The target was the Rap1a immunity protein domain-containing protein from Tritonibacter mobilis.

Target sequence: MCVAFLFSGTLVSAGSISGNDLLEGCEADNPIGVERGFCLGFIMGAVDGLKWGALRGIQLVKPDEFDSESYNAITDLALQTCPPDGVENGQIVDIVVQYLAANPQARHNSARALIQLALSESFPCF

Starting binder: NSPEERLRERQKRKFNAIIRRIRRIASSGKDYERALAEDEELRQAVYADPDLNPEDIEFLVLLLGLAAEILKRRREANA

Co-folded model of the target and the binder:
């Protein structure tokens, strides 16, 4: 948690967009509206960020640069999310949206945590 | 390239190839016991491989441990 919220004057959303906020954007009626762009951009950005964060943590132990296939292999294992070849971005978005819709009891939680859970459930390693 | 550079390049290629093999073991599907056996066999091969330096061996063993833990947890969940 950034202490900036206790610093009283900097309004930075250091908190997370909730699953409710994300689903609202993803279910917007206008498919070419700003809410649609938020949905796609947030989900794909979160996936990239999760993989980058996992790699940075691993690089504390092994600082060598990995080739792209090894990077993906390591981050798949670290996130316990092992998608097969050929999964498309639109497919990933659909999986996340369906997970949010199916789990109203969890939507108050961080959208990026729910994205991770949705993908791990749909593409488990093994 | 110098002989030292060529050696490092071969070592790095082998290191990266083994990482990808570990991922394939962890995601091979259906037969947990075979996948766990492959993980252990690869662990022994990594320790014995003259083309791997000690730092790479240490990391590969860590990653093999992670893969084995994933397999064991999935087996327990599906028991």
């Amino acid at each position: 948690m950034c202490v900036a919220f206790l610093f009283s004057g900097t309004l930075v959303s250091a908190g997370s967009i909730s699953g409710n906020d994300l689903l609202e954007g993803c279910e917007a009626d206008n498919p070419i509206g700003v809410e649609r762009g938020f949905c796609l951009g947030f989900i794909m950005g979160a996936v990239d960020g999760l993989k980058w964060g996992a790699l940075r943590g691993i690089q504390l132990v092994k600082p060598d640069e990995f080739d792209s296939e090894s990077y993906n292999a390591i981050t798949d294992l670290a996130l316990q999310t092992c998608p097969p070849d050929g999964v498309e971005n639109g497919q990933i978005v659909d999986i996340v949206v369906q997970y949010l819709a199916a789990n109203p009891q969890a939507r108050h939680n961080s959208a990026r945590a729910l994205i991770q859970l949705a993908l791990s459930e749909s593409f488990p390693c093994f | 390239n110098s002989p030292e550079e060529r050696l490092r390049e071969r070592q790095k290629r082998k290191f990266n190839a083994i990482i990808r093999r570990i991922r394939r073991i962890a995601s091979s599907g259906k037969d947990y016991e075979r996948a766990l056996a492959e993980d252990e066999e690869l662990r022994q091969a990594v320790y014995a491989d003259p083309d791997l330096n000690p730092e790479d061996i240490e990391f590969l063993v860590l990653l093999l441990g992670l893969a084995a833990e994933i397999l064991k947890r999935r087996r327990e969940a599906n028991a």

All structures and binding outcomes here were computed predictions, and none was measured in an experiment.

The first mutant made two swaps in the binder, Ser28Pro and Ile70Arg. Ser28, in a loop, had grazed target Phe126, while Ile70, on helix 3, had rested against target Leu77, Gln80 and Cys125. The mutant scored far above the start and became the incumbent, carrying both swaps forward. Arg70 hydrogen-bonded to target Gln80, and Pro28 made no lasting contact. A polar partner for the glutamine or a stiffer loop could each have helped.

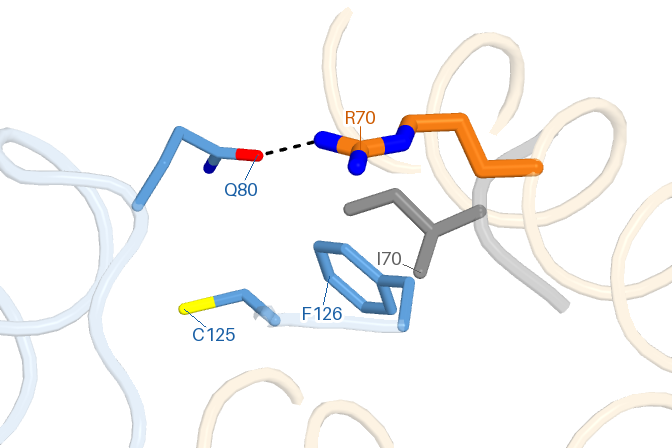
Ile70Arg near target Gln80, Cys125 and Phe126, with the old binder overlaid on the new pose, the old side chain gray, the new one orange and target residues blue. Throughout, dashed lines are the polar contacts of just the one model drawn; the discussion ignores those that don't recur across predictions.

Next came Ile25Val, Glu55Gln and Leu71Phe. Ile25 on helix 1 and Leu71 on helix 3 had both lain against target Phe126, and Glu55 had brushed target Lys62. This mutant was inferior by the score. Phe71 kept its contact, but the shorter Val25 nearly lost it, suggesting a poorer fit around the target's aromatic ring.

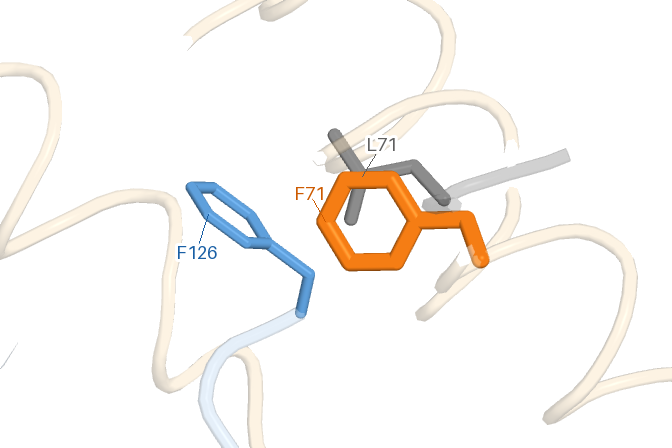
Leu71Phe beside target Phe126.

Asn16Ala was paired with Ala67Ile. Asn16, on helix 1, had hydrogen-bonded to target Ser70 and the backbone of target Glu65 and Asp67; Ala67 had touched target Phe126. The pair was predicted to be very harmful. The binder shifted, leaving Ala16 only skimming target Ser70 and Ile67 only skimming target Leu77. Lost hydrogen bonds, extra bulk on helix 3 or both were plausible causes.

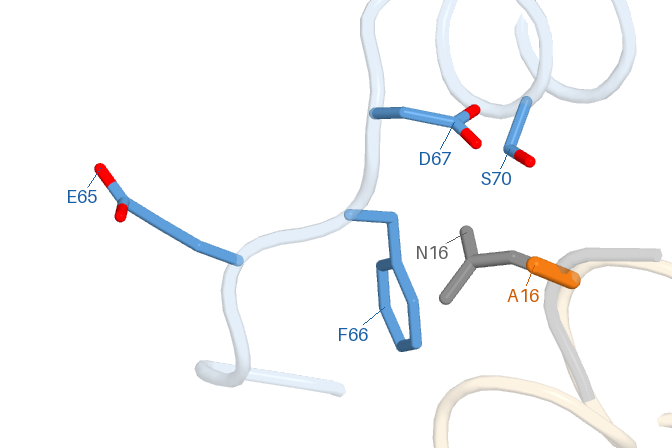
Asn16Ala with target Glu65, Phe66, Asp67 and Ser70.

Another mutant combined Ile19Met, Arg23Glu and Ala67Val. On helix 1, Ile19 had nestled against target Phe66 and Ile74, and Arg23 had formed a salt bridge with target Asp76. Ala67 had met target Phe126. The result fell far below the incumbent, and no reliable bound arrangement emerged. Repulsion between Glu23 and the target's aspartate was a reasonable suspect, though the swap was not tested alone.

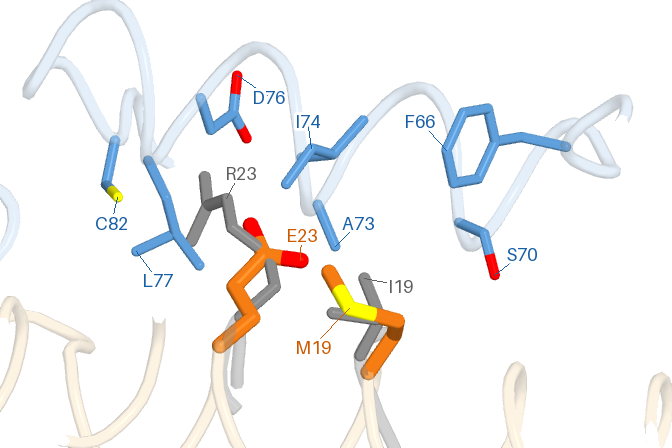
Arg23Glu and Ile19Met with target Phe66, Ile74, Asp76 and neighbors.

Ile22Glu and Glu55Gln followed. Ile22, on helix 1, had contacted target Leu77 and Phe126, whereas Glu55 had only just reached target Lys62. This was a much poorer predicted binder. Glu22 stayed against target Leu77, and binder Ile19 lost target Phe66. Placing a carboxylate on a hydrophobic patch probably cost it favorable contact with water.

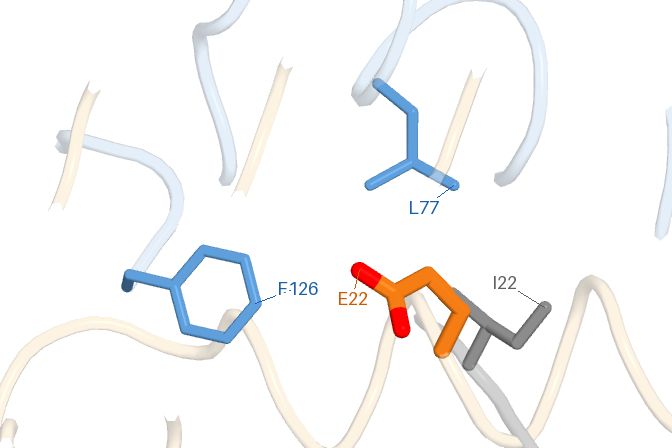
Ile22Glu beside target Leu77 and Phe126.

Ile19Thr, Ala26Met and Arg74Gln were made together. Ile19 had touched target Phe66 and Ile74. Ala26, at the end of helix 1, had sat against target Cys82, Cys125 and Phe126, and both it and Arg74 had hydrogen-bonded to that last residue's backbone. The set was expected to hurt badly. The binder could not be placed with confidence, so no contacts were available to explain why.

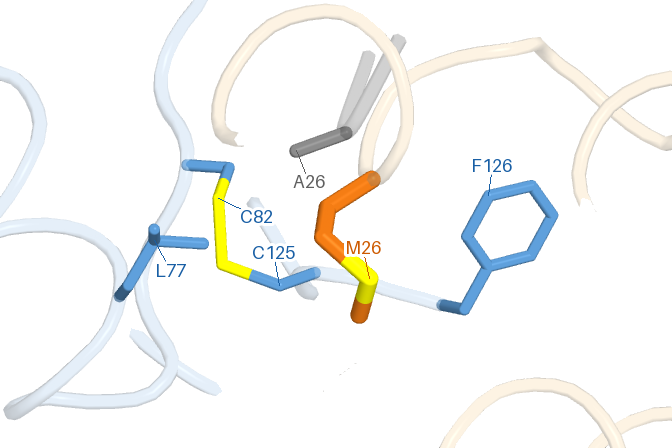
Ala26Met among target Leu77, Cys82, Cys125 and Phe126.

The next swaps were Arg23Tyr, Ala67Val and Arg74Phe. Arg23 had paired with target Asp76 and hydrogen-bonded to the backbone of target Pro83, while Ala67 and Arg74 had contacted target Phe126. The mutant scored far below the incumbent. Tyr23 hydrogen-bonded to the aspartate and Phe74 lay against target Phe126, but the salt bridge and both arginines' bonds to the target backbone were gone. Aromatic packing may have been a poor substitute.

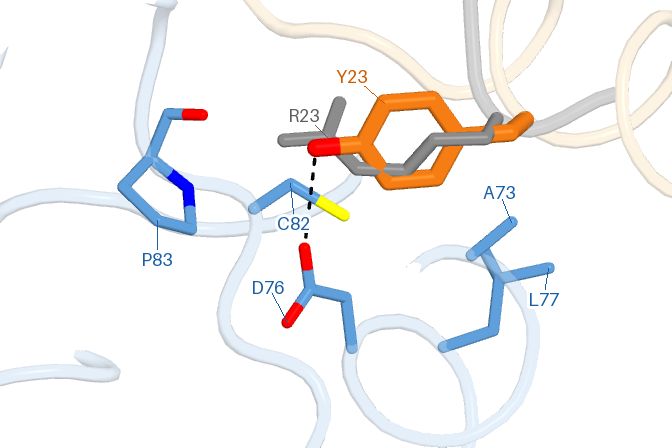
Arg23Tyr with target Ala73, Asp76, Leu77, Cys82 and Pro83.

Arg20Lys and Ala26Gly both altered helix 1. Arg20 had formed salt bridges with target Asp67 and Glu69 and a hydrogen bond with target Ser70; Ala26 had touched target Cys82, Cys125 and Phe126. The pair was predicted to be harmful. Lys20 bridged only to target Glu69, and Gly26 kept its backbone hydrogen bond but lost its packing. Either arginine's broader bonding or alanine's methyl group could have mattered.

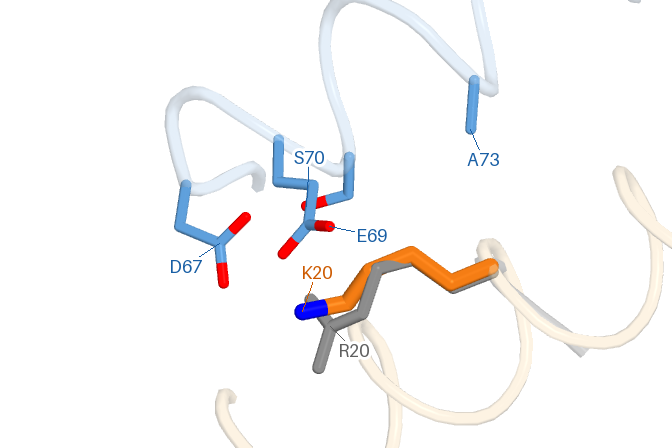
Arg20Lys with target Asp67, Glu69, Ser70 and Ala73.

Then came Asn1Pro, Glu55Asp and Asp56Lys. Asn1 had no regular partner. On helix 3, Glu55 had brushed target Lys62, and Asp56 had formed a salt bridge with it while sitting near the like-charged target Glu65. The mutant was superior by the score, and all three swaps entered the incumbent. Lys56 paired with target Glu65, and binder Phe59 gained target Ile58, Leu60 and Val61. As Pro1 and Asp55 made no stable contacts, turning repulsion into attraction seemed the likeliest reason, although no mutant isolated it.

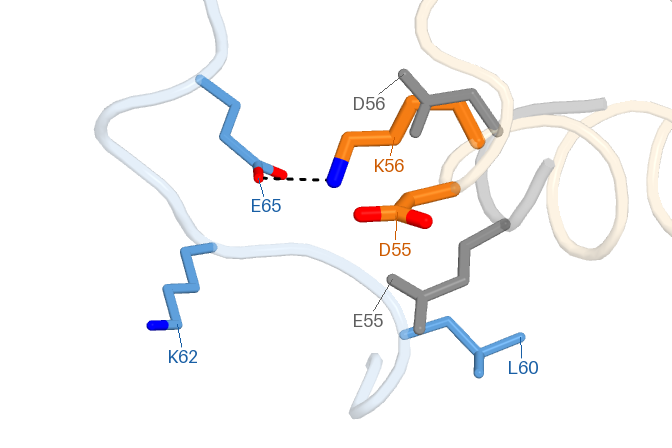
Asp56Lys and Glu55Asp near target Leu60, Lys62 and Glu65.

Asn16Met, Arg20Asn and Arg70Met changed three polar sites. Asn16 had bonded to the target backbone, Arg20 to target Asp67 and Glu69, and Arg70 to target Gln80. The mutant was a far poorer predicted binder than the new incumbent. Its placement was uncertain, perhaps because so much polar anchoring was removed at once.

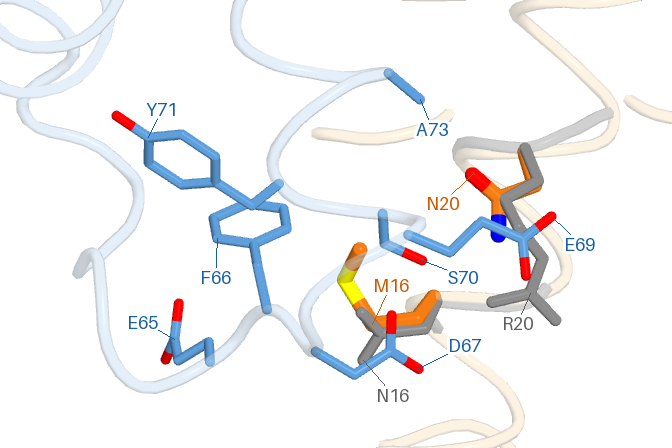
Asn16Met and Arg20Asn, overlaid on the earlier pose, near target Glu65, Asp67, Glu69 and Ser70.

Ile19Val and Arg20Leu replaced neighbors. Ile19 had leaned on target Phe66 and Ile74, and Arg20 had paired with target Asp67 and Glu69. These swaps were expected to hurt. Val19 kept both partners and added target Ala73, whereas Leu20 touched target Glu69 and Ser70 with no polar bonds. The missing salt bridges offered the simplest explanation.

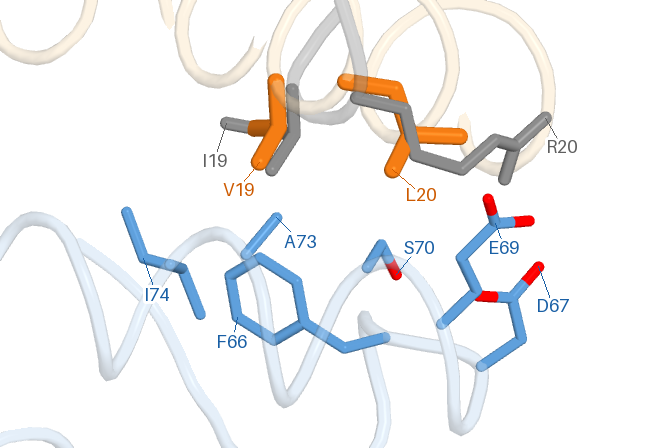
Arg20Leu and Ile19Val with target Phe66, Asp67, Glu69 and Ile74.

Phe15Met, Lys56Gly and Arg74Gly were tried next. Phe15, on helix 1, had met target Phe66, Lys56 had paired with target Glu65, and Arg74 had bonded to target Phe126. The mutant was markedly inferior by the score. Met15 kept its contact, but the glycines gave up the salt bridge and hydrogen bond, and may also have loosened helix 3.

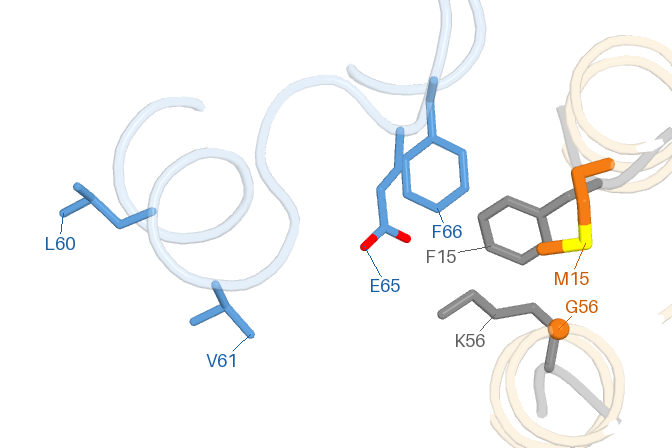
Phe15Met and Lys56Gly with target Leu60, Val61, Glu65 and Phe66.

Ile22Ala, Ala26Ile and Leu63Gly redistributed bulk. Ile22 had rested on target Leu77 and Ala26 on target Phe126, while Leu63 had grazed target Ile74 and Leu77. The combination was predicted to be very harmful. Ile26 added target Leu77, Cys82 and Cys125, but Ala22 hardly reached the target and Gly63 lost touch. The added contacts apparently could not offset the packing removed nearby.

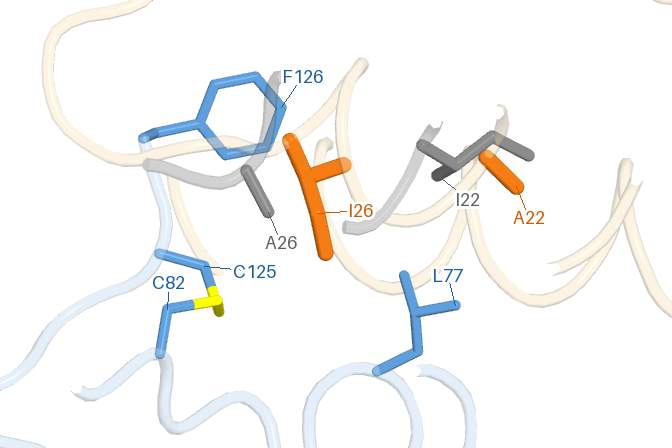
Ala26Ile and Ile22Ala among target Leu77, Cys82, Cys125 and Phe126.

Phe15Leu came with Glu58Lys. Phe15 had lain against target Phe66, and Glu58, on helix 3, had lightly touched target Leu60. The mutant scored far below the incumbent. Leu15 contacted target Glu65 and Phe66, and Lys58 found no steady partner. Losing the aromatic ring may have mattered, but the contacts did not readily explain so large a drop.

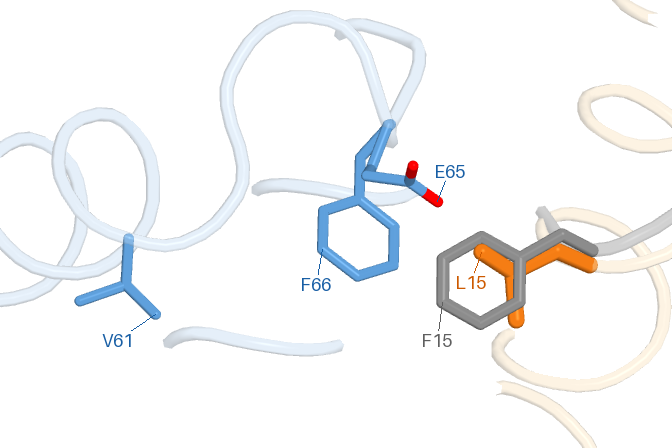
Phe15Leu with target Val61, Glu65 and Phe66.

Phe15Tyr came with Glu41Ala. Phe15 had adjoined target Phe66, while Glu41, on helix 2, had no consistent contact. The pair was predicted to be harmless but no improvement, so the incumbent stayed. Tyr15 still met target Phe66 and hydrogen-bonded to target Glu65. Keeping the ring probably preserved the packing, with no evident gain from the extra bond.

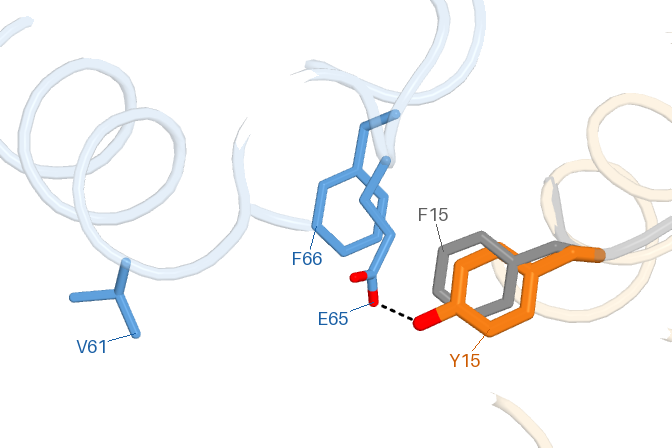
Phe15Tyr with target Val61, Glu65 and Phe66.

Leu7Glu, Ile19Leu and Lys56Asp were combined. Leu7 had no lasting partner, Ile19 had touched target Phe66 and Ile74, and Lys56 had paired with target Glu65. The set was expected to hurt greatly. Asp56 regained target Lys62 but lay near the acidic target Asp64. Leu19 added contacts, yet binder Asn16 lost its bonds to the target backbone. Both repulsion and a disturbed helix 1 were possible causes.

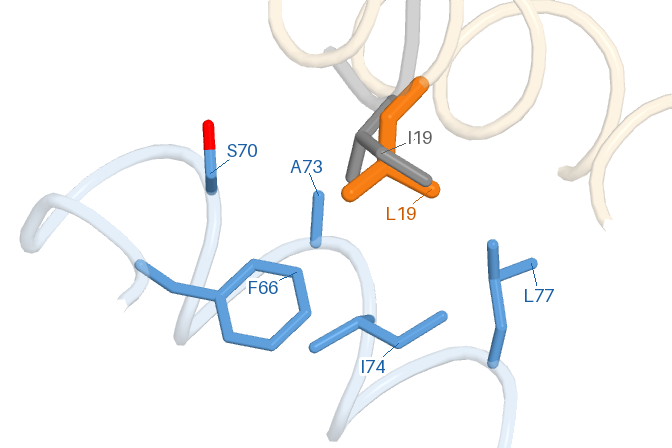
Ile19Leu with target Phe66, Ser70, Ala73, Ile74 and Leu77.

Ala26Gln, Lys56Leu and Arg74Pro formed another mutant. Ala26 and Arg74 had hydrogen-bonded to the backbone of target Phe126, and Lys56 had bridged to target Glu65. It was far inferior by the score and gave no trustworthy complex. Crowding by glutamine, the lost charge and proline's disruption of helix 3 could all have contributed.

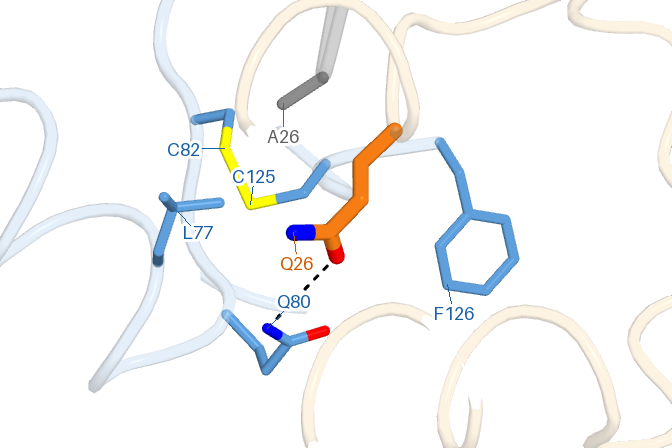
Ala26Gln with target Leu77, Gln80, Cys82, Cys125 and Phe126.

The best design carried Asn1Pro, Ser28Pro, Glu55Asp, Asp56Lys and Ile70Arg. It was a far better predicted binder than the start, with a confidently modelled interface.

Final binder: PSPEERLRERQKRKFNAIIRRIRRIASPGKDYERALAEDEELRQAVYADPDLNPDKIEFLVLLLGLAAERLKRRREANA

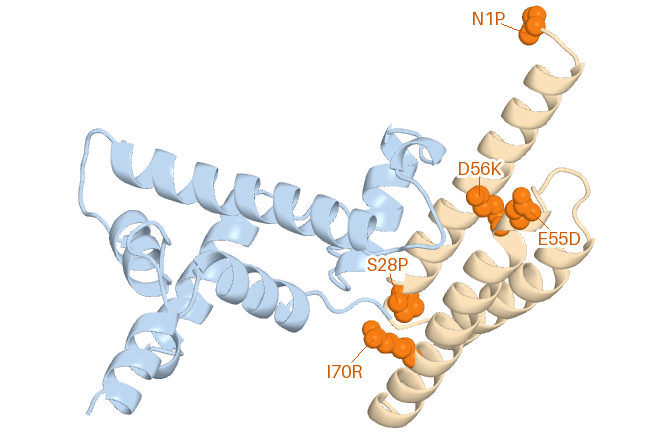
The final complex, with the target pale blue, the binder pale orange and side chains that differ from the start as orange spheres.

The predictions favored a binder that met the target's acidic surface with positive charge: Arg20 for target Asp67 and Glu69, Arg23 for target Asp76, and Lys56 for target Glu65. They also favored hydrogen bonds from Asn16 to the target backbone, from Arg70 to target Gln80, and from Arg74 to target Phe126. Preferred packing used an aromatic ring at binder position 15, hydrophobic side chains at 19, 22 and 59, and small alanines at 26 and 67 beside target Phe126. Since swaps always came in groups, these preferences remained inferences. The predictions argued against acids at binder positions 22, 23 and 56, extra bulk at 26 and 67, and glycine or proline at helical contact sites.